Interviewer: The target is an EthD domain-containing protein from Agaricales: MSSQTTDKLPGLRTDRVRMLVLMTKNPSVSREEFERHWFEKHSQLILSQGIVKKNLLKYEQLHVNENARILLQQLNVPLIDCDGAVIFETESYEKFFETFNDPEFKAIIEPDEEHFLDPSKTRVIPLDFLAFIDK

The starting design is a 71-residue minibinder: GSSSSVSSRDERRDRRLFDAFMRYFRRAERTGSREDFLEARRLAAEQKKIYPKSLKFPIMFEILDEFLAAA

Modelled complex:
């Protein structure tokens, strides 16, 4: 039995992992409030966390392009039902676990997330990656 | 807001569960042990009983389930 965590395609990064998190808006807030709070307030709370500064190599908010989504719906393209996404990057899954289990992160970030997200609908994709084109 | 008041006792139990989780996860990563991945998953499920609405558990379970599918 080969090592299960080291059998990767050639060229995939072995020093970095990513996680895509698909988020759904809390139904009690407007879409405008969801976007504003996420961009303006939640981002600053995340960036202020010591464990985030230590462990995260990437924190990207992926905001839905509404005009593009409407066009794709008109073309009958099947679309993922989410309200936004985040890409996180760290050196390892251990670093993700340490970040999300940090006592201050739990005390500050998790209550803020309850304000604008519906956590029961969150979906996650853990990812390896490489960049064939990087302009 | 928190849906339940998490006591100091519950917080200490959560911390002990996470410390154990990390020991089993680290060993499972080194050895490929399915049993150790399953134990890490069970420990995370115990943490969820303390913090049932936390967004961290979908993340932790998806990662563990990927390792278990490969084991």
């Amino acid at each position: 039995m080969s090592s299960q965590t080291t059998d990767k395609l050639p060229g995939l990064r072995t020093d970095r992992v990513r996680m895509l998190v698909l988020m759904t808006k809390n139904p009690s807030v407007s879409r405008e409030e969801f976007e504003r709070h996420w961009f303006e307030k939640h981002s600053q709370l995340i960036l202020s966390q010591g464990i985030v500064k230590k462990n995260l190599l990437k924190y990207e908010q992926l905001h839905v392009n509404e005009n593009a989504r409407i066009l794709l719906q008109q073309l009958n393209v099947p679309l993922i039902d989410c309200d936004g996404a985040v890409i996180f990057e760290t050196e390892s899954y251990e670093k993700f676990f340490e970040t999300f289990n940090d006592p201050e992160f739990k005390a500050i970030i998790e209550p803020d997330e309850e304000h604008f997200l519906d956590p029961s609908k969150t979906r996650v994709i853990p990812l390896d990656f490489l960049a064939f084109i990087d302009k | 807001g928190s849906s339940s008041s998490v006591s100091s006792r519950d917080e200490r139990r959560d911390r002990r569960l996470f410390d154990a989780f990390m020991r089993y996860f680290r060993r499972a990563e080194r050895t490929g042990s399915r049993e150790d991945f399953l134990e890490a998953r069970r420990l995370a499920a115990e943490q969820k009983k303390i913090y049932p609405k936390s967004l961290k558990f979908p993340i932790m379970f998806e990662i563990l389930d990927e390792f278990l599918a490969a084991a």

Where do they meet?

Designer: Binder helices 1 and 3 cover a hydrophobic patch formed by the target's Y93, F97, F100, M19 and V124. Around it lie the target's polar N101 and charged E94, E98, K106 and E110. All structures and changes in binding here come from computation, not measurement.

Interviewer: What do K56F and I59M do in helix 3?

Designer: Predicted affinity rises, making this the current lead. F56 gives up lysine's hydrogen bond to target N101, but reaches F97 and removes a positive charge near K106. M59 keeps isoleucine's contacts with target M19, F100 and V124. Either edit could be responsible.

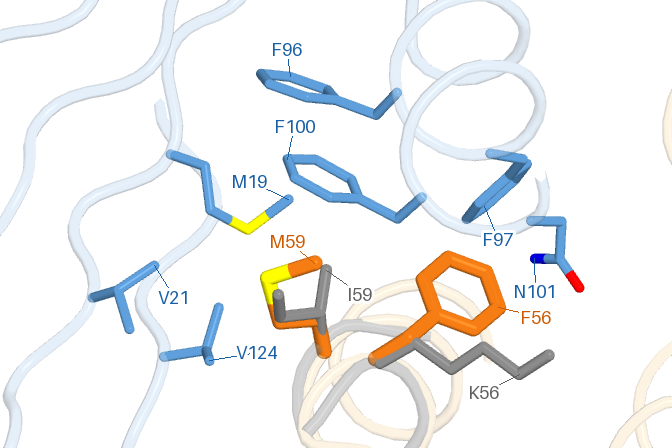
K56F and I59M near target F97, F100 and V124, with old side chains gray, new ones orange and target residues blue. Each close-up shows one of several predicted models, with close polar atoms joined by dashes; the text follows the consensus of the predictions, so the two can differ.

Interviewer: And changing that phenylalanine again, with F56R?

Designer: The modelled interface improves greatly, and this becomes the current lead. Arginine leaves target F97 but stays against F100, hydrogen-bonds to N101 and forms a salt bridge with E110. Binder E11 also pairs with target K106. These polar links probably outweigh having a positive charge beside K106 again.

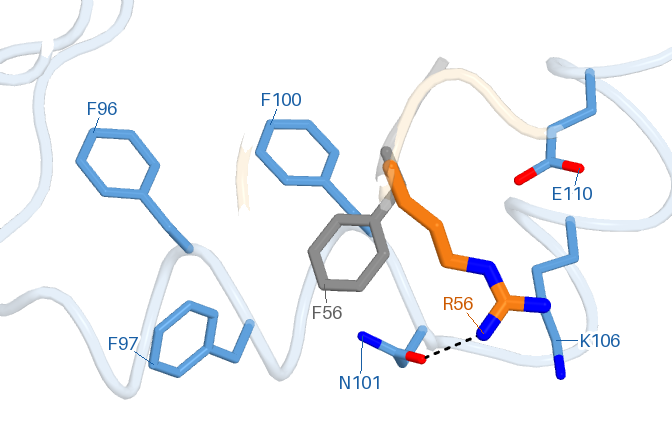
F56R with target F100, N101, K106 and E110.

Interviewer: What about L55I, next door?

Designer: Predicted binding is essentially unchanged, so leucine stays. Isoleucine touches target T122 but loses E113 and P119, suggesting that those contacts are dispensable.

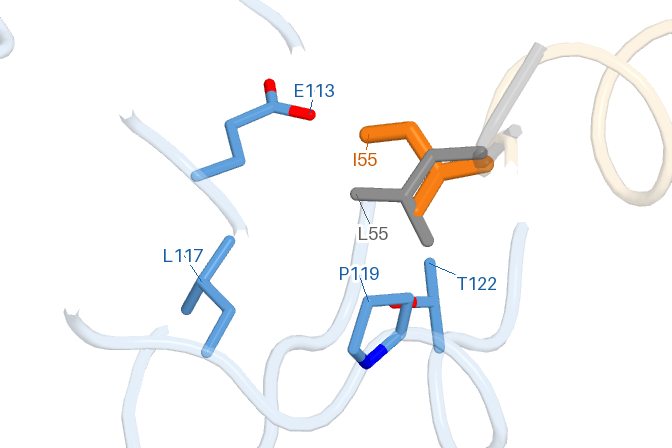
L55I with target E113, P119 and T122.

Interviewer: How does R56E fare with M59I?

Designer: Predicted affinity falls sharply. Glutamate loses the links to target N101 and E110 and puts negative charge near E110 and E113, while I59 loses target M19. Repulsion is a likely cause, though the two edits aren't separated.

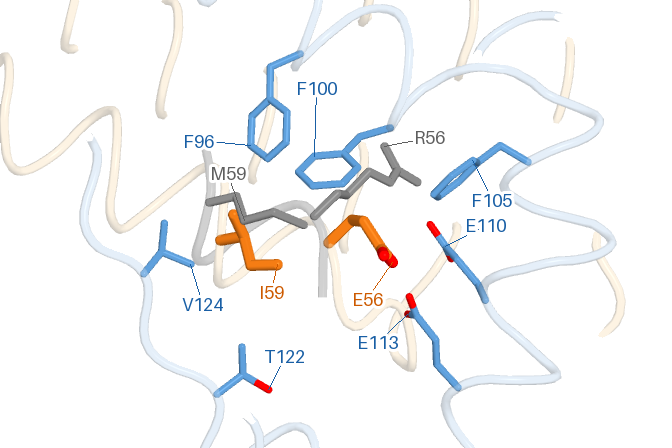
R56E and M59I with target F100, E110, E113 and V124.

Interviewer: What happens with Y51D, in the loop before helix 3?

Designer: Predicted affinity holds about level, and the edit isn't kept. Tyrosine only grazes target K106, and aspartate sits near target E110 without an evident penalty.

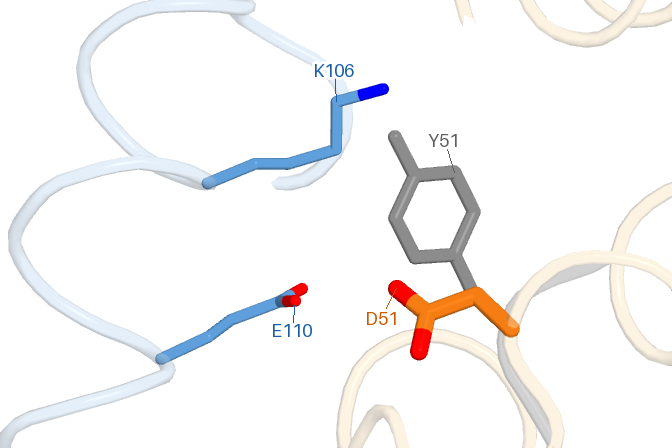
Y51D with target K106 and E110.

Interviewer: And F25L in helix 1?

Designer: That variant is predicted to bind far worse. Phenylalanine spans target Y93, E94 and F97, whereas leucine reaches only F97. Binder M22 and M59 also lose contacts. Being hydrophobic seems insufficient here without the ring's breadth.

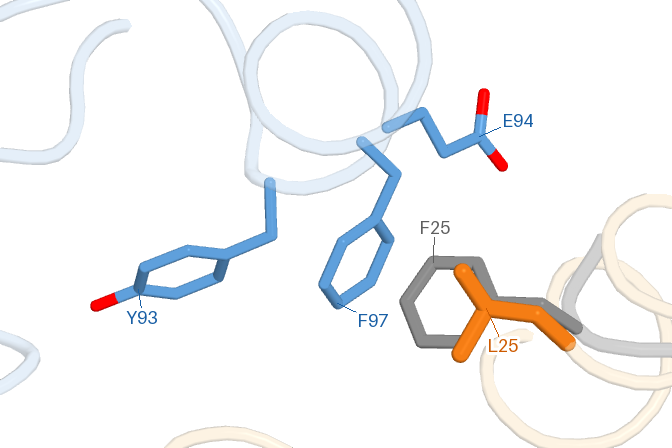
F25L with target Y93, E94 and F97.

Interviewer: What does D14N do, in the same helix?

Designer: Predicted binding is greatly reduced. The neutral amide trades a salt bridge with target K106 for a hydrogen bond to N101, and binder Q47 loses its own bond to N101. Since the size hardly changes, the charge probably matters.

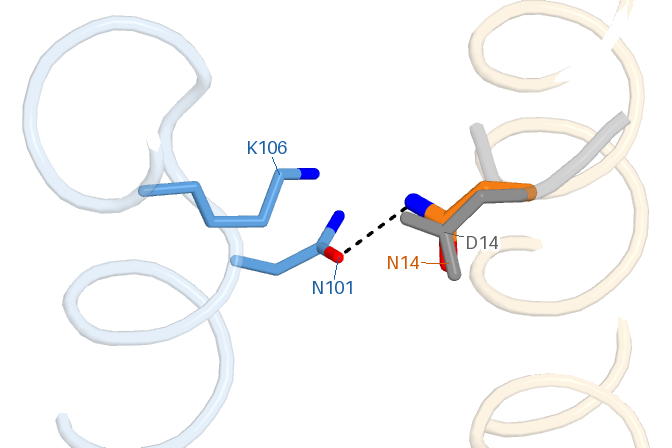
D14N with target N101 and K106.

Interviewer: Suppose D14E comes with F18M, a turn along?

Designer: Predicted affinity is much lower. E14 still pairs with target K106, but M18 loses the ring's contacts with target F97 and E98. Salt bridges from binder E11 to K106 and binder R26 to E98 also disappear. The missing ring may be the cause, but the longer acid could contribute.

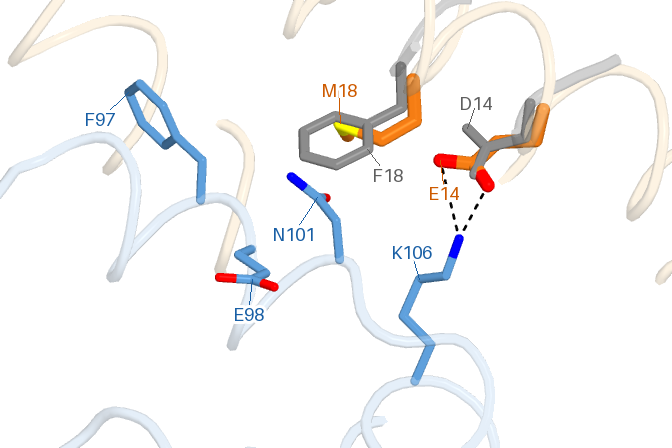
D14E and F18M with target F97, E98, N101 and K106.

Interviewer: How about E11I in helix 1 with E62N in helix 3?

Designer: The modelled interface deteriorates badly. I11 loses the salt bridge to target K106 and finds no lasting partner, while N62 keeps target V124 but loses P126. Both losses may count.

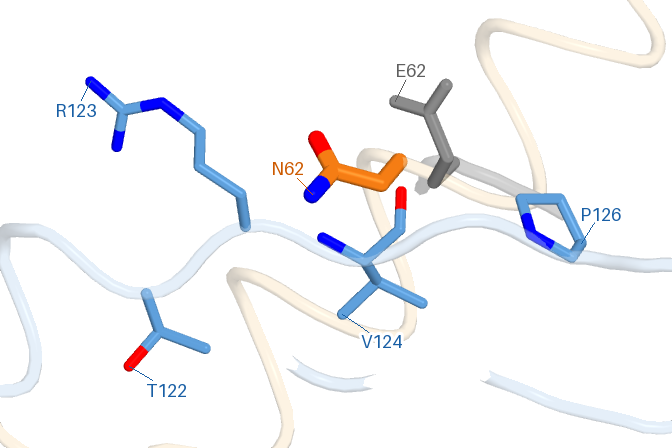
E62N with target V124 and P126.

Interviewer: And F67Y, toward the end of helix 3?

Designer: There is no clear change in predicted binding, so F67 stays. Either ring rests against target Y93, and the hydroxyl appears to add little.

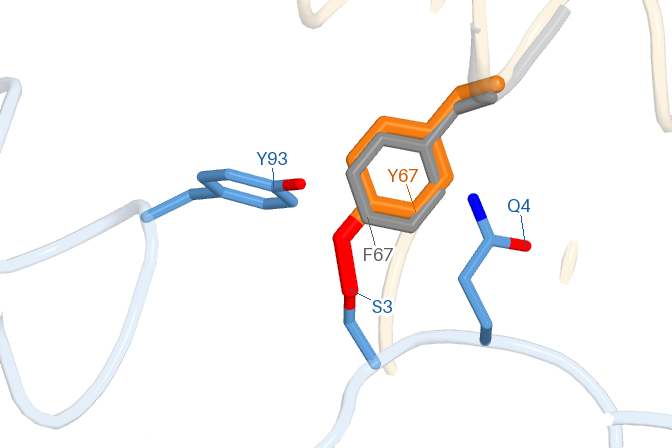
F67Y with target Y93.

Interviewer: What comes of F18L together with I63V in helix 3?

Designer: Predicted affinity falls steeply. Like methionine, L18 keeps target N101 but loses F97 and E98, and binder R26 again loses its bridge to E98. V63 gives up target M19. The repeated pattern casts suspicion on position 18 without isolating it.

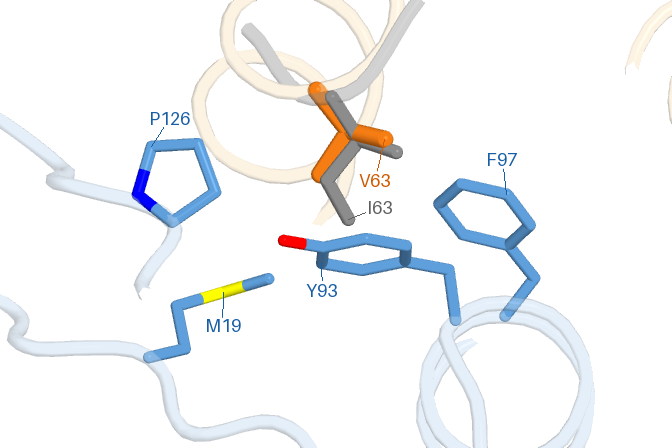
I63V with target M19, Y93, F97 and P126.

Interviewer: What about L55M and M60E, both in helix 3?

Designer: This variant is predicted to bind worse. Yet M55 adds target L117, and E60 adds a hydrogen bond to target N101 while staying against F97. Placing a charge on that hydrophobic patch may cost more than it gains, and binder E11 also loses its bridge to target K106.

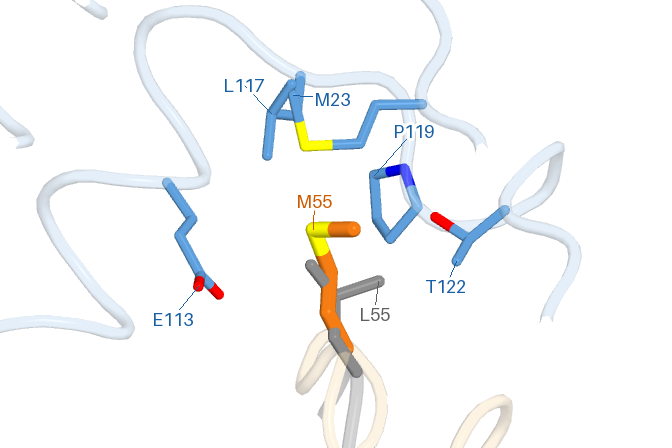
L55M with target E113, L117, P119 and T122.

Interviewer: And R15Q in helix 1 with P58V in helix 3?

Designer: Predicted binding is improved, and both edits join the current lead. The old residues scarcely reach the target. Now Q15 lies against target P103 and hydrogen-bonds to the N101 backbone, while V58 meets target V124. Replacing proline might also steady the helix, but this variant can't divide the credit.

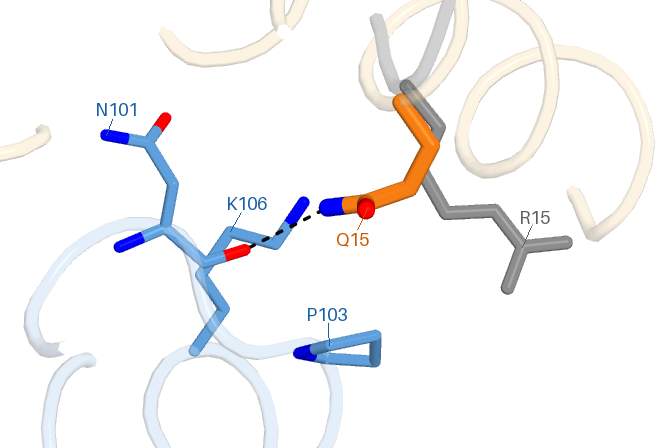
R15Q with target N101 and P103.

Interviewer: What if Q15R restores the arginine, alongside I63V?

Designer: Predicted affinity is about the same, so the current lead stands. R15 keeps target P103 without the backbone bond, and V63 retains target Y93, F97 and P126. Unless the effects cancel, valine is tolerated, which points further toward F18L in the earlier pair.

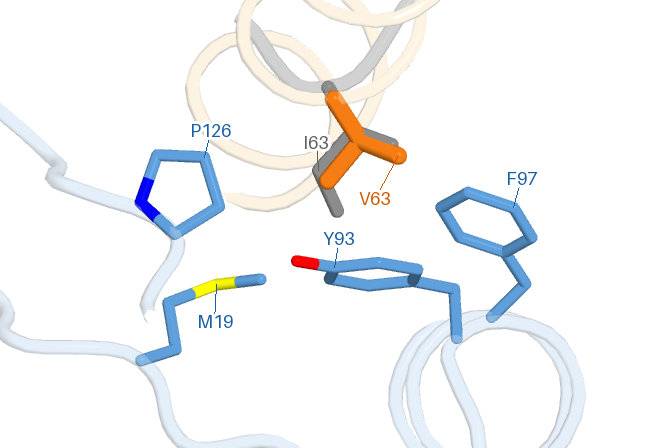
I63V with target Y93, F97 and P126.

Interviewer: How does M59R do?

Designer: Predicted affinity is lower. Arginine gains a salt bridge with target E113 but loses methionine's contact with F97, and binder R56 packs less against target N101. This largely hydrophobic spot probably suits an uncharged side chain.

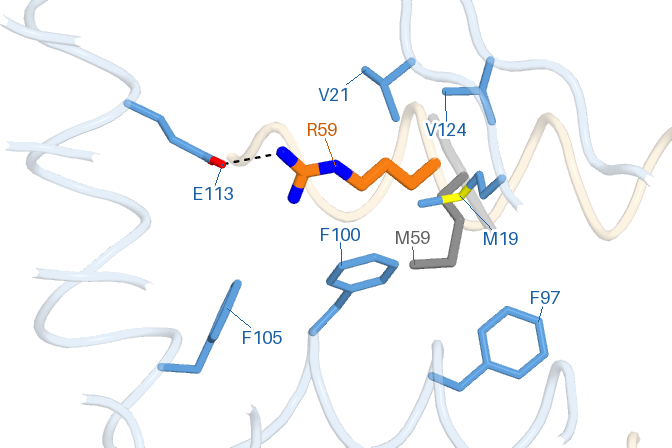
M59R with target M19, F97, F100 and E113.

Interviewer: And F25L combined with R56Q?

Designer: The modelled interface deteriorates markedly. L25 again loses target Y93 and E94. Q56 keeps the hydrogen bond to target N101 but not the bridge to E110. F25L is already very costly alone, so glutamine's share is unclear.

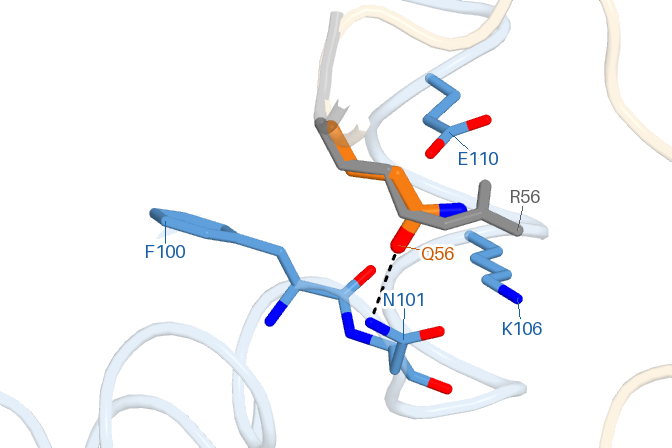
R56Q with target F100, N101 and E110.

Interviewer: What does Q15A do alone?

Designer: It leaves predicted binding about where it is, and Q15 stays. Alanine loses target N101 and P103 at no apparent cost, suggesting that P58V supplies more of their joint gain than R15Q.

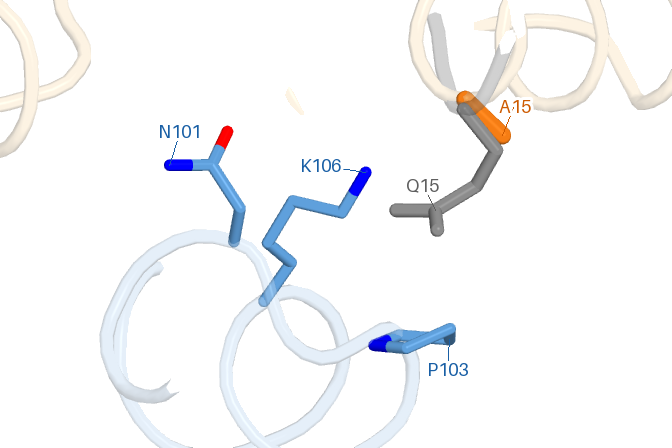
Q15A with target N101 and P103.

Interviewer: What about K53Y in the loop, with R56Y?

Designer: The pair is predicted to bind much worse and is set aside. Either residue at 53 only brushes target E114 and P119. Y56 keeps target F100 but loses N101, K106 and E110, and binder E11 loses its salt bridge. Disruption of that polar network is the likelier explanation.

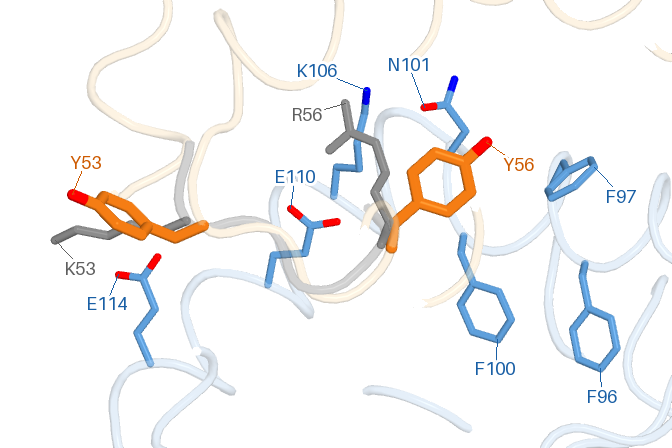
K53Y and R56Y with target F100, N101, E110 and E114.

Interviewer: Which design is best overall?

Designer: The one carrying R15Q, K56R, P58V and I59M, whose predicted affinity is far higher than the starting design's: GSSSSVSSRDERRDQRLFDAFMRYFRRAERTGSREDFLEARRLAAEQKKIYPKSLRFVMMFEILDEFLAAA

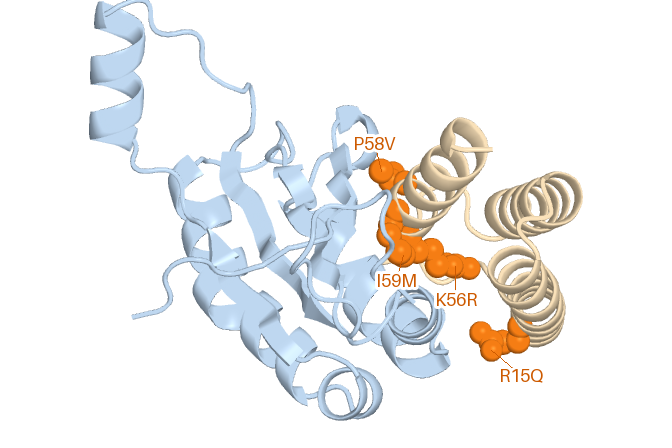
The final complex, with the target pale blue, the binder pale orange and side chains that differ from the start as orange spheres.

Interviewer: So what does this target want from a binder?

Designer: The predictions favor aromatic rings at binder position 25 and probably 18, covering the surface around target F97. They favor arginine at 56, linking target N101 and E110, and acids at 14 and probably 11, facing target K106. Nonpolar side chains appear to suit binder positions 58, 59, 60 and 63, while 15, 51, 55 and 67 allow some variation.

They argue against shrinking the helix 1 rings, neutralizing binder D14 or replacing binder R56. Charge at 59, and perhaps 60, is also disfavored, even when it brings a new polar contact.